A binder for this site, on an RNase A-like domain-containing protein from Enterobacterales, had to cover two kinds of chemistry at once. Valine and leucine side chains on the target's strands offered a greasy surface, while histidines, arginines and a glutamate lay close by, and such polar groups are costly to bury without a partner. The structures and outcomes described here were computed, not measured, with each change in binding reflecting how a structure prediction model judged the interface.

Target sequence: MGQLKLLEHESIAGAKGGGHTIAKHVAKSSEELLERLARSPGLQSASTFTDLRTAEYAISRALRVNHSLIKHWAQQPASANVLELTYQAGKAVGFGYRQGGAIQLTSNSVRVVLLKKIYNGKPYYILTAYPIIR

Starting binder, a 75-residue minibinder: MTDEELLELALKIFRAVPFNTVLQVFDDLPDEFEDPETKREYVEIMREAPKLGKKEAEERLEKLLEKEKEKEKNN

Modelled complex:
């Protein structure tokens, strides 16, 4: 079984599609997250996985525990093109801030959003994923 | 991704993701609209979405998508 390589899901120049998890939610500084909240007042939180290795671990676990659901969803031609998943990792995967808050919050859980569109030989790709801030 | 394709993706997400998380997902979408006017209209819809509620925000996205489709017919 191959390990999740998040870069294979990520959008690159010239590609039709791909996700933005690395660009938006991997190894971001506190300053980057707070600036994101300042420019997006409707956004409830901003978060980051600690690093790429942590993101790949947490997302891989989320996909693995939801394997049957994802497989069924991907095979249905009439189903919604987007699937939202959550996963409780049981340990810290990253951190973030609430809109209007200055207290750094640790996150032990992950949201993963999949788009049913062929990308890099797979029937879906990870559109975004991030640690959940409650 | 073309501007039309970006708007179609936004609508698919809007319909599939719970509204209370929709703005987080939209903030993650590519914001590389080719037409600056389309970008301004999109950003305004997203900024107002919490006040508008799901139904009205979706309707405005649908109207913007229709406007983008009309540009394609005229070109």
């Amino acid at each position: 079984m191959g390990q999740l390589k998040l870069l294979e899901h990520e959008s690159i120049a010239g590609a039709k599609g791909g996700g933005h998890t690395i660009a938006k939610h991997v190894a971001k500084s506190s300053e980057e997250l707070l600036e994101r909240l300042a420019r997006s007042p409707g956004l409830q939180s901003a978060s980051t996985f600690t690093d790429l290795r942590t993101a790949e671990y947490a997302i891989s676990r989320a996909l693995r525990v939801n394997h049957s659901l994802i497989k069924h969803w991907a095979q249905q031609p009439a189903s919604a093109n987007v699937l939202e998943l959550t996963y409780q990792a049981g340990k810290a995967v990253g951190f973030g801030y609430r809109q209007g808050g200055a207290i750094q919050l640790t996150s032990n859980s992950v949201r993963v959003v999949l788009l049913k569109k062929i990308y890099n030989g797979k029937p879906y790709y990870i559109l975004t994923a991030y640690p959940i801030i409650r | 991704m073309t501007d039309e394709e970006l708007l179609e993706l936004a609508l698919k997400i809007f319909r599939a993701v719970p509204f209370n998380t929709v703005l987080q997902v939209f903030d993650d979408l590519p914001d590389e609209f080719e037409d600056p006017e389309t970008k301004r209209e999109y950003v305004e819809i997203m900024r107002e979405a919490p006040k508008l509620g799901k139904k009205e925000a979706e309707e405005r996205l649908e109207k913007l998508l229709e406007k983008e489709k009309e540009k394609e017919k005229n070109n």

In the starting design, the binder's first helix laid Leu9, Lys12, Ile13 and Ala16 against the target's Leu115, Asn81, Leu127 and Val82, respectively. Its second helix supplied the polar bonds, with Asp27 and Asp28 both forming salt bridges to the target's Arg36. This design was the first baseline, and each mutant was made from, and compared with, the best design so far. All mutations were in the binder.

The first mutant had asparagine in place of Asp28, in the second helix, and was predicted to bind worse. Besides its salt bridge, the aspartate had hydrogen-bonded to the target's His25 and Thr128. The model could not place the mutant with confidence, so its contacts were unknown. Because asparagine keeps nearly the same shape but loses the charge, the carboxylate itself probably mattered.

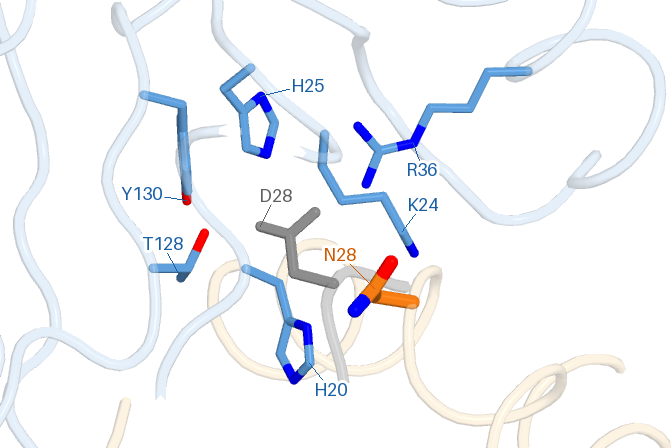
Asparagine in place of Asp28, laid onto the earlier pose near the target's His25, Arg36 and Thr128, with the old side chain gray, the new one orange and target residues blue. Throughout, dashed lines are the polar contacts of just the one model drawn; the text goes by what most predictions agree on, which may be fewer bonds.

Tryptophan in place of Thr21, earlier in the same helix, underperformed in silico. The threonine had rested against the target's Arg111, and the mutant again had no reliable placement. Tryptophan can stack well on arginine, but here there may have been no room for so large a ring.

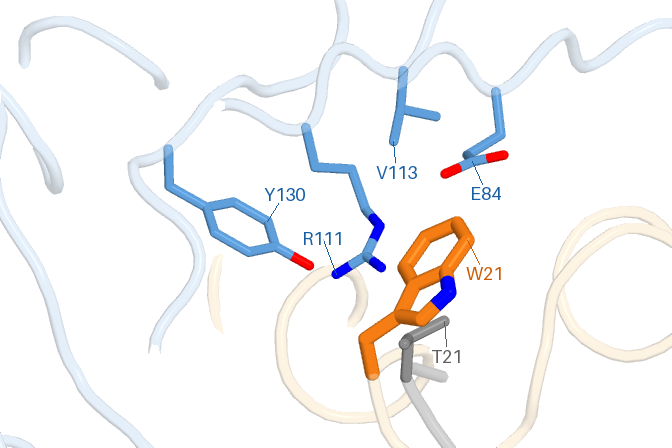
Tryptophan in place of Thr21, with the target's Glu84, Arg111, Val113 and Tyr130.

A mutant combining phenylalanine in place of Leu9, glutamate in place of Ala16 and threonine in place of Val25 was less likely to bind, by the model. Phe9 still met the target's Leu115, and Thr25, like the valine, only grazed the target. Glu16 left the target's Val82 for Ala80 and Asn81, hydrogen-bonding to the latter's backbone. Elsewhere, the binder's Asp27, Asp28 and Leu29 lost their packing against Leu43, His25 and Leu127, respectively. That loosening may have outweighed the gains, but no single mutation could be blamed.

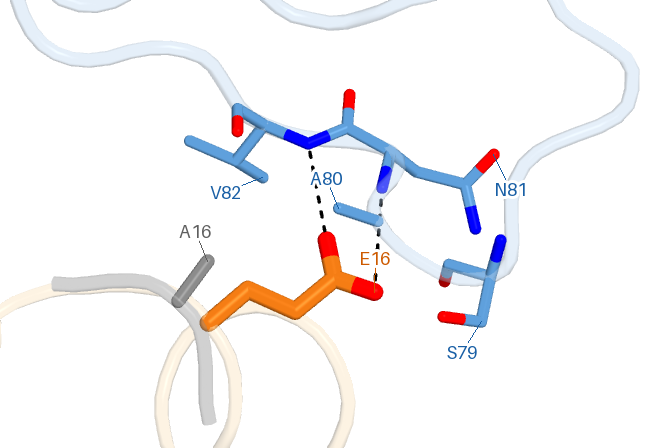
Glutamate in place of Ala16, with the target's Ala80, Asn81 and Val82.

Glutamate in place of Arg15, glutamate in place of Gln24 and glutamine in place of Glu58 together left predicted binding about the same. Positions 15 and 58 had no lasting contact with the target before or after. Gln24 had leaned on the target's Leu43 and Tyr130; Glu24 gave up Leu43 but hydrogen-bonded to Tyr130 and formed a salt bridge with Arg111. A charged group pays to shed its water, which may be why the new bonds brought no net gain.

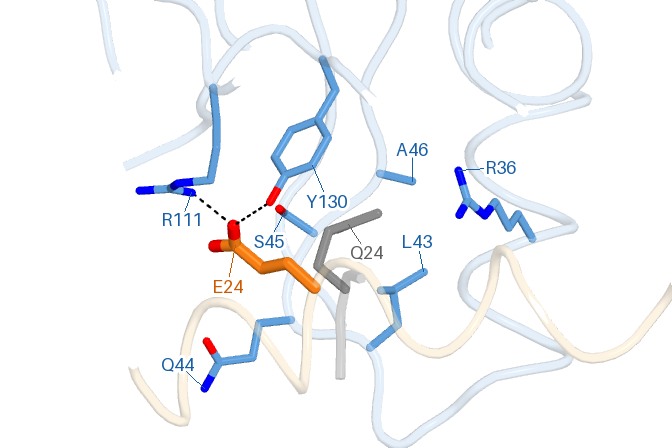
Glutamate in place of Gln24, with the target's Leu43, Arg111 and Tyr130.

Aspartate in place of Asn20, in the second helix, was computed to be roughly neutral. Both side chains merely brushed the target's Gln44. The same amide-for-acid distinction that had mattered at position 28 seemed unimportant at a position with no close partner.

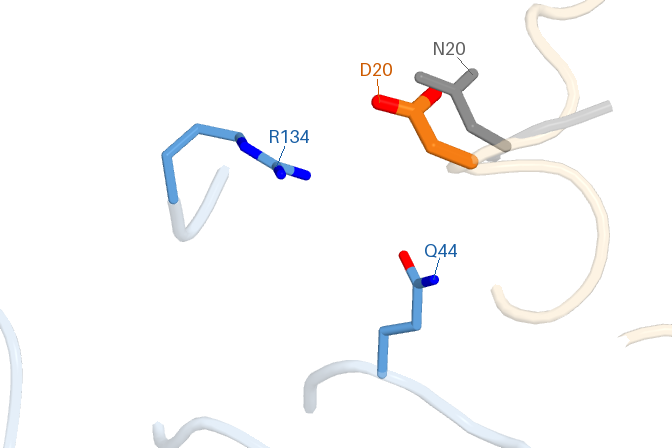
Aspartate in place of Asn20, with the target's Gln44 and Arg134.

Leucine in place of Gln24 was expected to hurt binding. The leucine kept the contacts with the target's Leu43 and Tyr130 and added His25, so it did not lack packing. Since glutamate had been tolerated here, albeit alongside other mutations, the likelier explanation was that these partly polar surroundings suited a side chain able to hydrogen-bond.

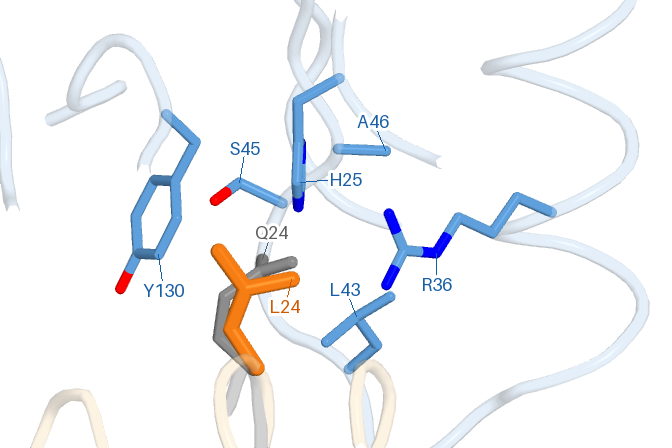
Leucine in place of Gln24, with the target's His25, Leu43 and Tyr130.

The next mutant carried tyrosine in place of Leu9, valine in place of Ile13 and isoleucine in place of Pro18, and was predicted to bind far worse. Leu9 and Ile13 had covered the target's Leu115 and Leu127, while Pro18, in the loop after the first helix, had scarcely reached Glu84. No trustworthy arrangement emerged for the mutant. Enlarging one hydrophobic side chain and shrinking its neighbor could have spoiled the fit, and removing proline could have loosened the loop, but these effects were inseparable.

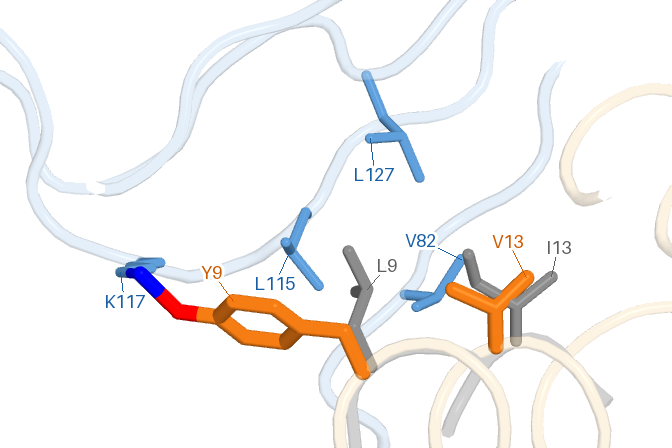
Tyrosine in place of Leu9 and valine in place of Ile13, with the target's Val82, Leu115, Lys117 and Leu127.

Histidine in place of Met46, in the third helix, outperformed the baseline by a wide margin in silico. The methionine had made no consistent contact, whereas the histidine settled against Gly42 and Leu43 in a target loop. Glycine leaves its backbone exposed, and a flat, partly polar ring may suit such a surface. The second helix also adjusted: Thr21 packed against and hydrogen-bonded to the target's Glu84, Leu23 reached Gln44, and Gln24 released Leu43. This mutant became the baseline.

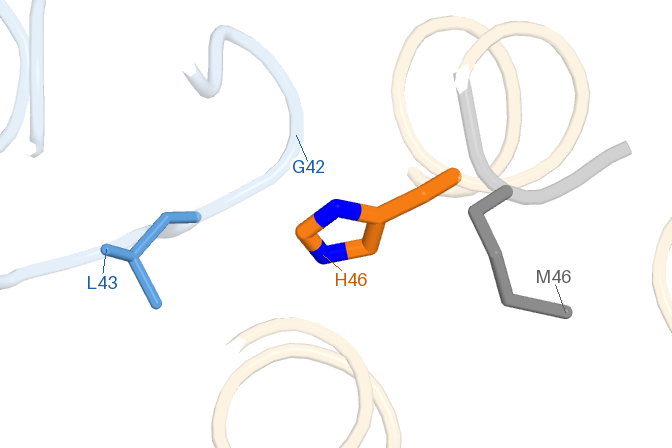
Histidine in place of Met46, with the target's Gly42 and Leu43.

Lysine in place of Val17, in the loop after the first helix, was computed to be strongly unfavorable. The valine had lain against the target's Glu84. The lysine touched both Glu84 and Val82 but formed no salt bridge, and the binder's Ile13, Ala16 and Pro18 lost their packing against Leu127, Val82 and Glu84, respectively. A nearby acid was evidently not enough, perhaps because the lysine brought an unpaired charge to the edge of the hydrophobic patch.

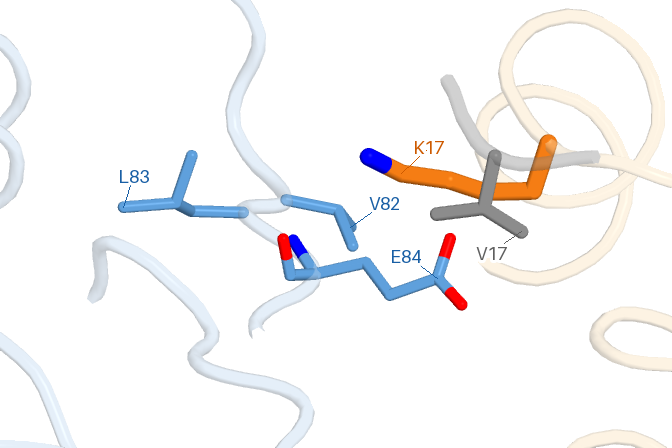
Lysine in place of Val17, with the target's Val82, Leu83 and Glu84.

Serine in place of Pro18 made little difference to predicted binding. Proline, which has no backbone NH, had simply rested on the target's Glu84, and serine made a backbone hydrogen bond to it. The binder's Thr21 and Glu32 gained hydrogen bonds to Arg111 and His20, but Asp28 lost its packing against His25 and Thr128. Gains and losses apparently canceled, and the baseline kept its proline.

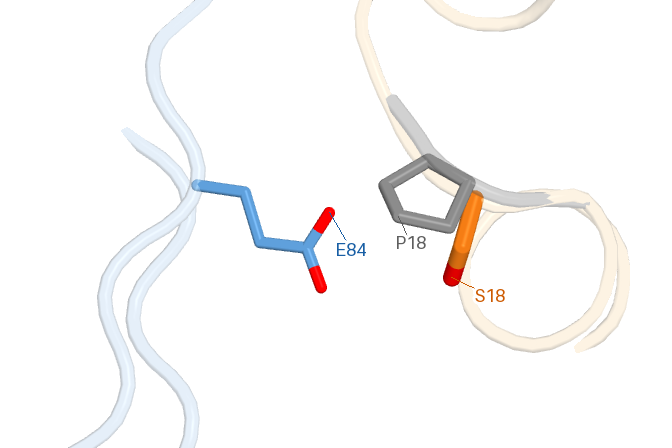
Serine in place of Pro18, with the target's Glu84.

With glutamine in place of Leu23, in the second helix, the binder was much less likely to bind, by the model. Leucine had nestled against the target's Gln44, but glutamine lay against Gly42 instead. The neighboring Gln24 lost its hydrogen bonds to the backbone of the target's Gln44 and Ser45 and returned to Leu43. Leucine may have been holding this stretch of helix in position against the loop.

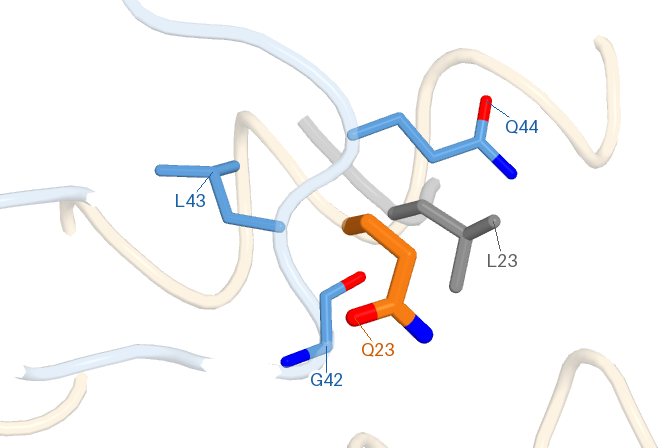
Glutamine in place of Leu23, with the target's Gly42, Leu43 and Gln44.

Leucine in place of Val17 was predicted to bind better. The contact moved from the target's Glu84 to Val82, while the binder's Gln24 gained packing against Ser45, and Val25 against Thr128. Lysine had also reached Val82, so the advantage probably lay in getting there with a wholly nonpolar side chain. Leu17 joined His46 in the baseline.

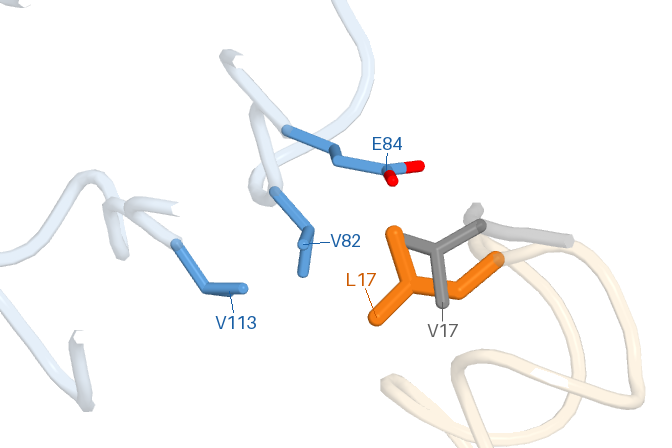
Leucine in place of Val17, with the target's Val82, Glu84 and Val113.

Glutamine in place of Pro50, in the third helix, underperformed in silico. Proline had sat against the target's Gly42, and glutamine shifted to Gln44 without hydrogen-bonding to it. The binder's Asn20 did gain a bond to Gln44, but the recently acquired packing of Gln24 and Val25 disappeared, as did that of Ala16. In this setting, the longer side chain seemed to unsettle the fit without finding a partner for its amide.

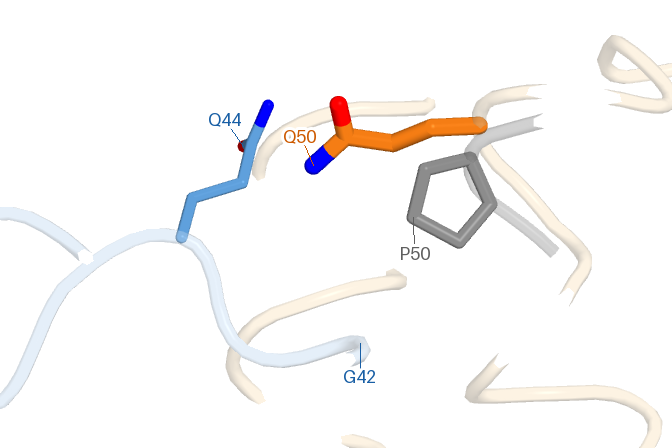
Glutamine in place of Pro50, with the target's Gly42 and Gln44.

Phenylalanine in place of Leu23 was expected to hurt binding severely. Like glutamine at this position, it met the target's Gly42 instead of Gln44, and the binder's Gln24 lost its hydrogen bonds to Gln44 and Ser45. A polar and an aromatic replacement had now caused similar shifts, suggesting that leucine's size and shape counted, and that hydrophobicity alone was insufficient.

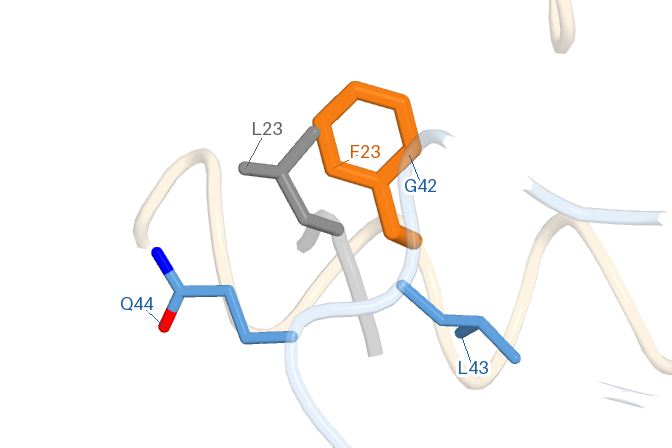
Phenylalanine in place of Leu23, with the target's Gly42, Leu43 and Gln44.

Asparagine in place of Pro30, in the second helix, performed about as well as the baseline in silico. Proline had touched the target's His20, while asparagine found no steady partner. The binder's Glu32 hydrogen-bonded to His20 instead, and Asp31 formed a salt bridge with Lys24, perhaps offsetting this loss and the lost packing of Ile13 and Ala16. The mutation was not kept.

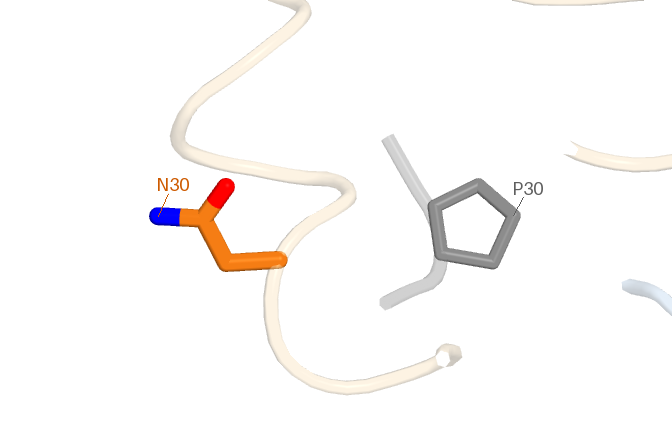
Asparagine in place of Pro30, with the old binder laid onto the new pose and no target residue close enough to be drawn.

A mutant with serine in place of Pro18, lysine in place of Pro30 and glutamine in place of Pro50 was computed to be favorable. Ser18 bonded to the target's Glu84 through both backbone and side chain, and Lys30 traded the contact with His20 for a hydrogen bond to Ser40. Gln50 now hydrogen-bonded to Gln44 and to the backbone of Gly42. The binder's Leu17 spread onto Glu84 and Val113, although Ile13 left Leu127 and Ala16 left Val82. Ser18 alone had been neutral on an earlier baseline, Gln50 alone had been unfavorable, and Lys30 was never tried alone. The gain therefore belonged to the combination, possibly because it let these polar groups reach partners together, and all three were kept.

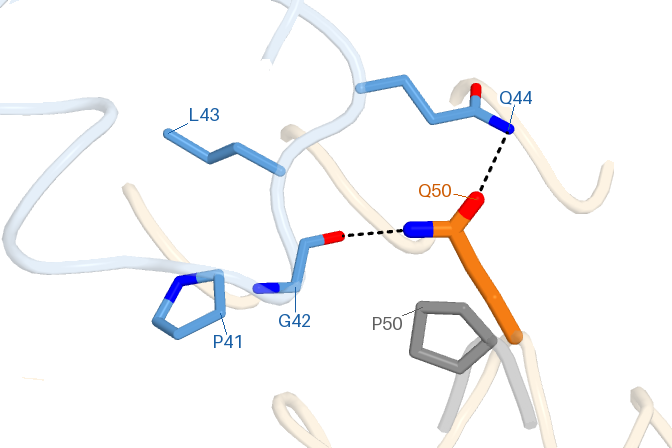
Glutamine in place of Pro50, with the target's Pro41, Gly42, Leu43 and Gln44.

That mutant was the best design overall. It carried Leu17, Ser18, Lys30, His46 and Gln50, had a confidently modelled interface, and was predicted to bind far better than the starting design.

Final binder sequence: MTDEELLELALKIFRALSFNTVLQVFDDLKDEFEDPETKREYVEIHREAQKLGKKEAEERLEKLLEKEKEKEKNN

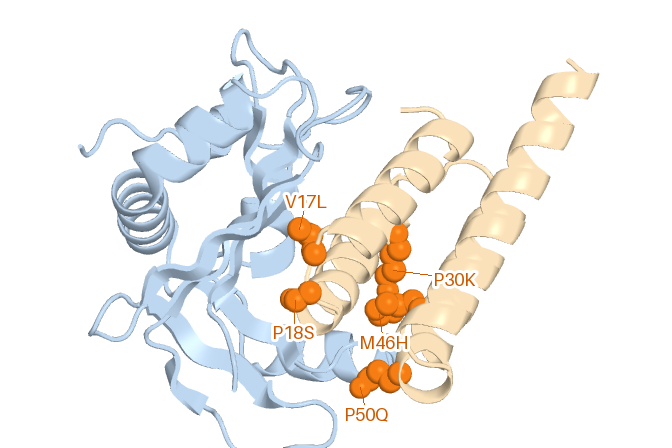
The whole final complex, with the target pale blue, the binder pale orange and the side chains that differ from the start as orange spheres.

Taken together, the predictions favored aliphatic side chains over the target's Val82, Val113, Leu115 and Leu127, supplied by the binder's Leu9, Ile13, Leu17 and Leu29, with leucine preferred to valine at position 17. They favored an acid at position 28, facing the target's Arg36, His25 and Thr128, beside the Asp27 salt bridge that was never mutated. A small polar residue suited position 21, against Glu84 and Arg111, and a hydrogen-bonding side chain suited position 24, against Tyr130. Along the target's loop from Ser40 to Gln44, they favored leucine at 23 and histidine at 46, while Lys30 and Gln50 helped only as part of a set with Ser18. The changes to avoid, by the model, were neutralizing Asp28, putting a bulky ring at 21 or 23, making 23 polar or 24 purely hydrophobic, placing lysine at 17, and introducing Gln50 on its own.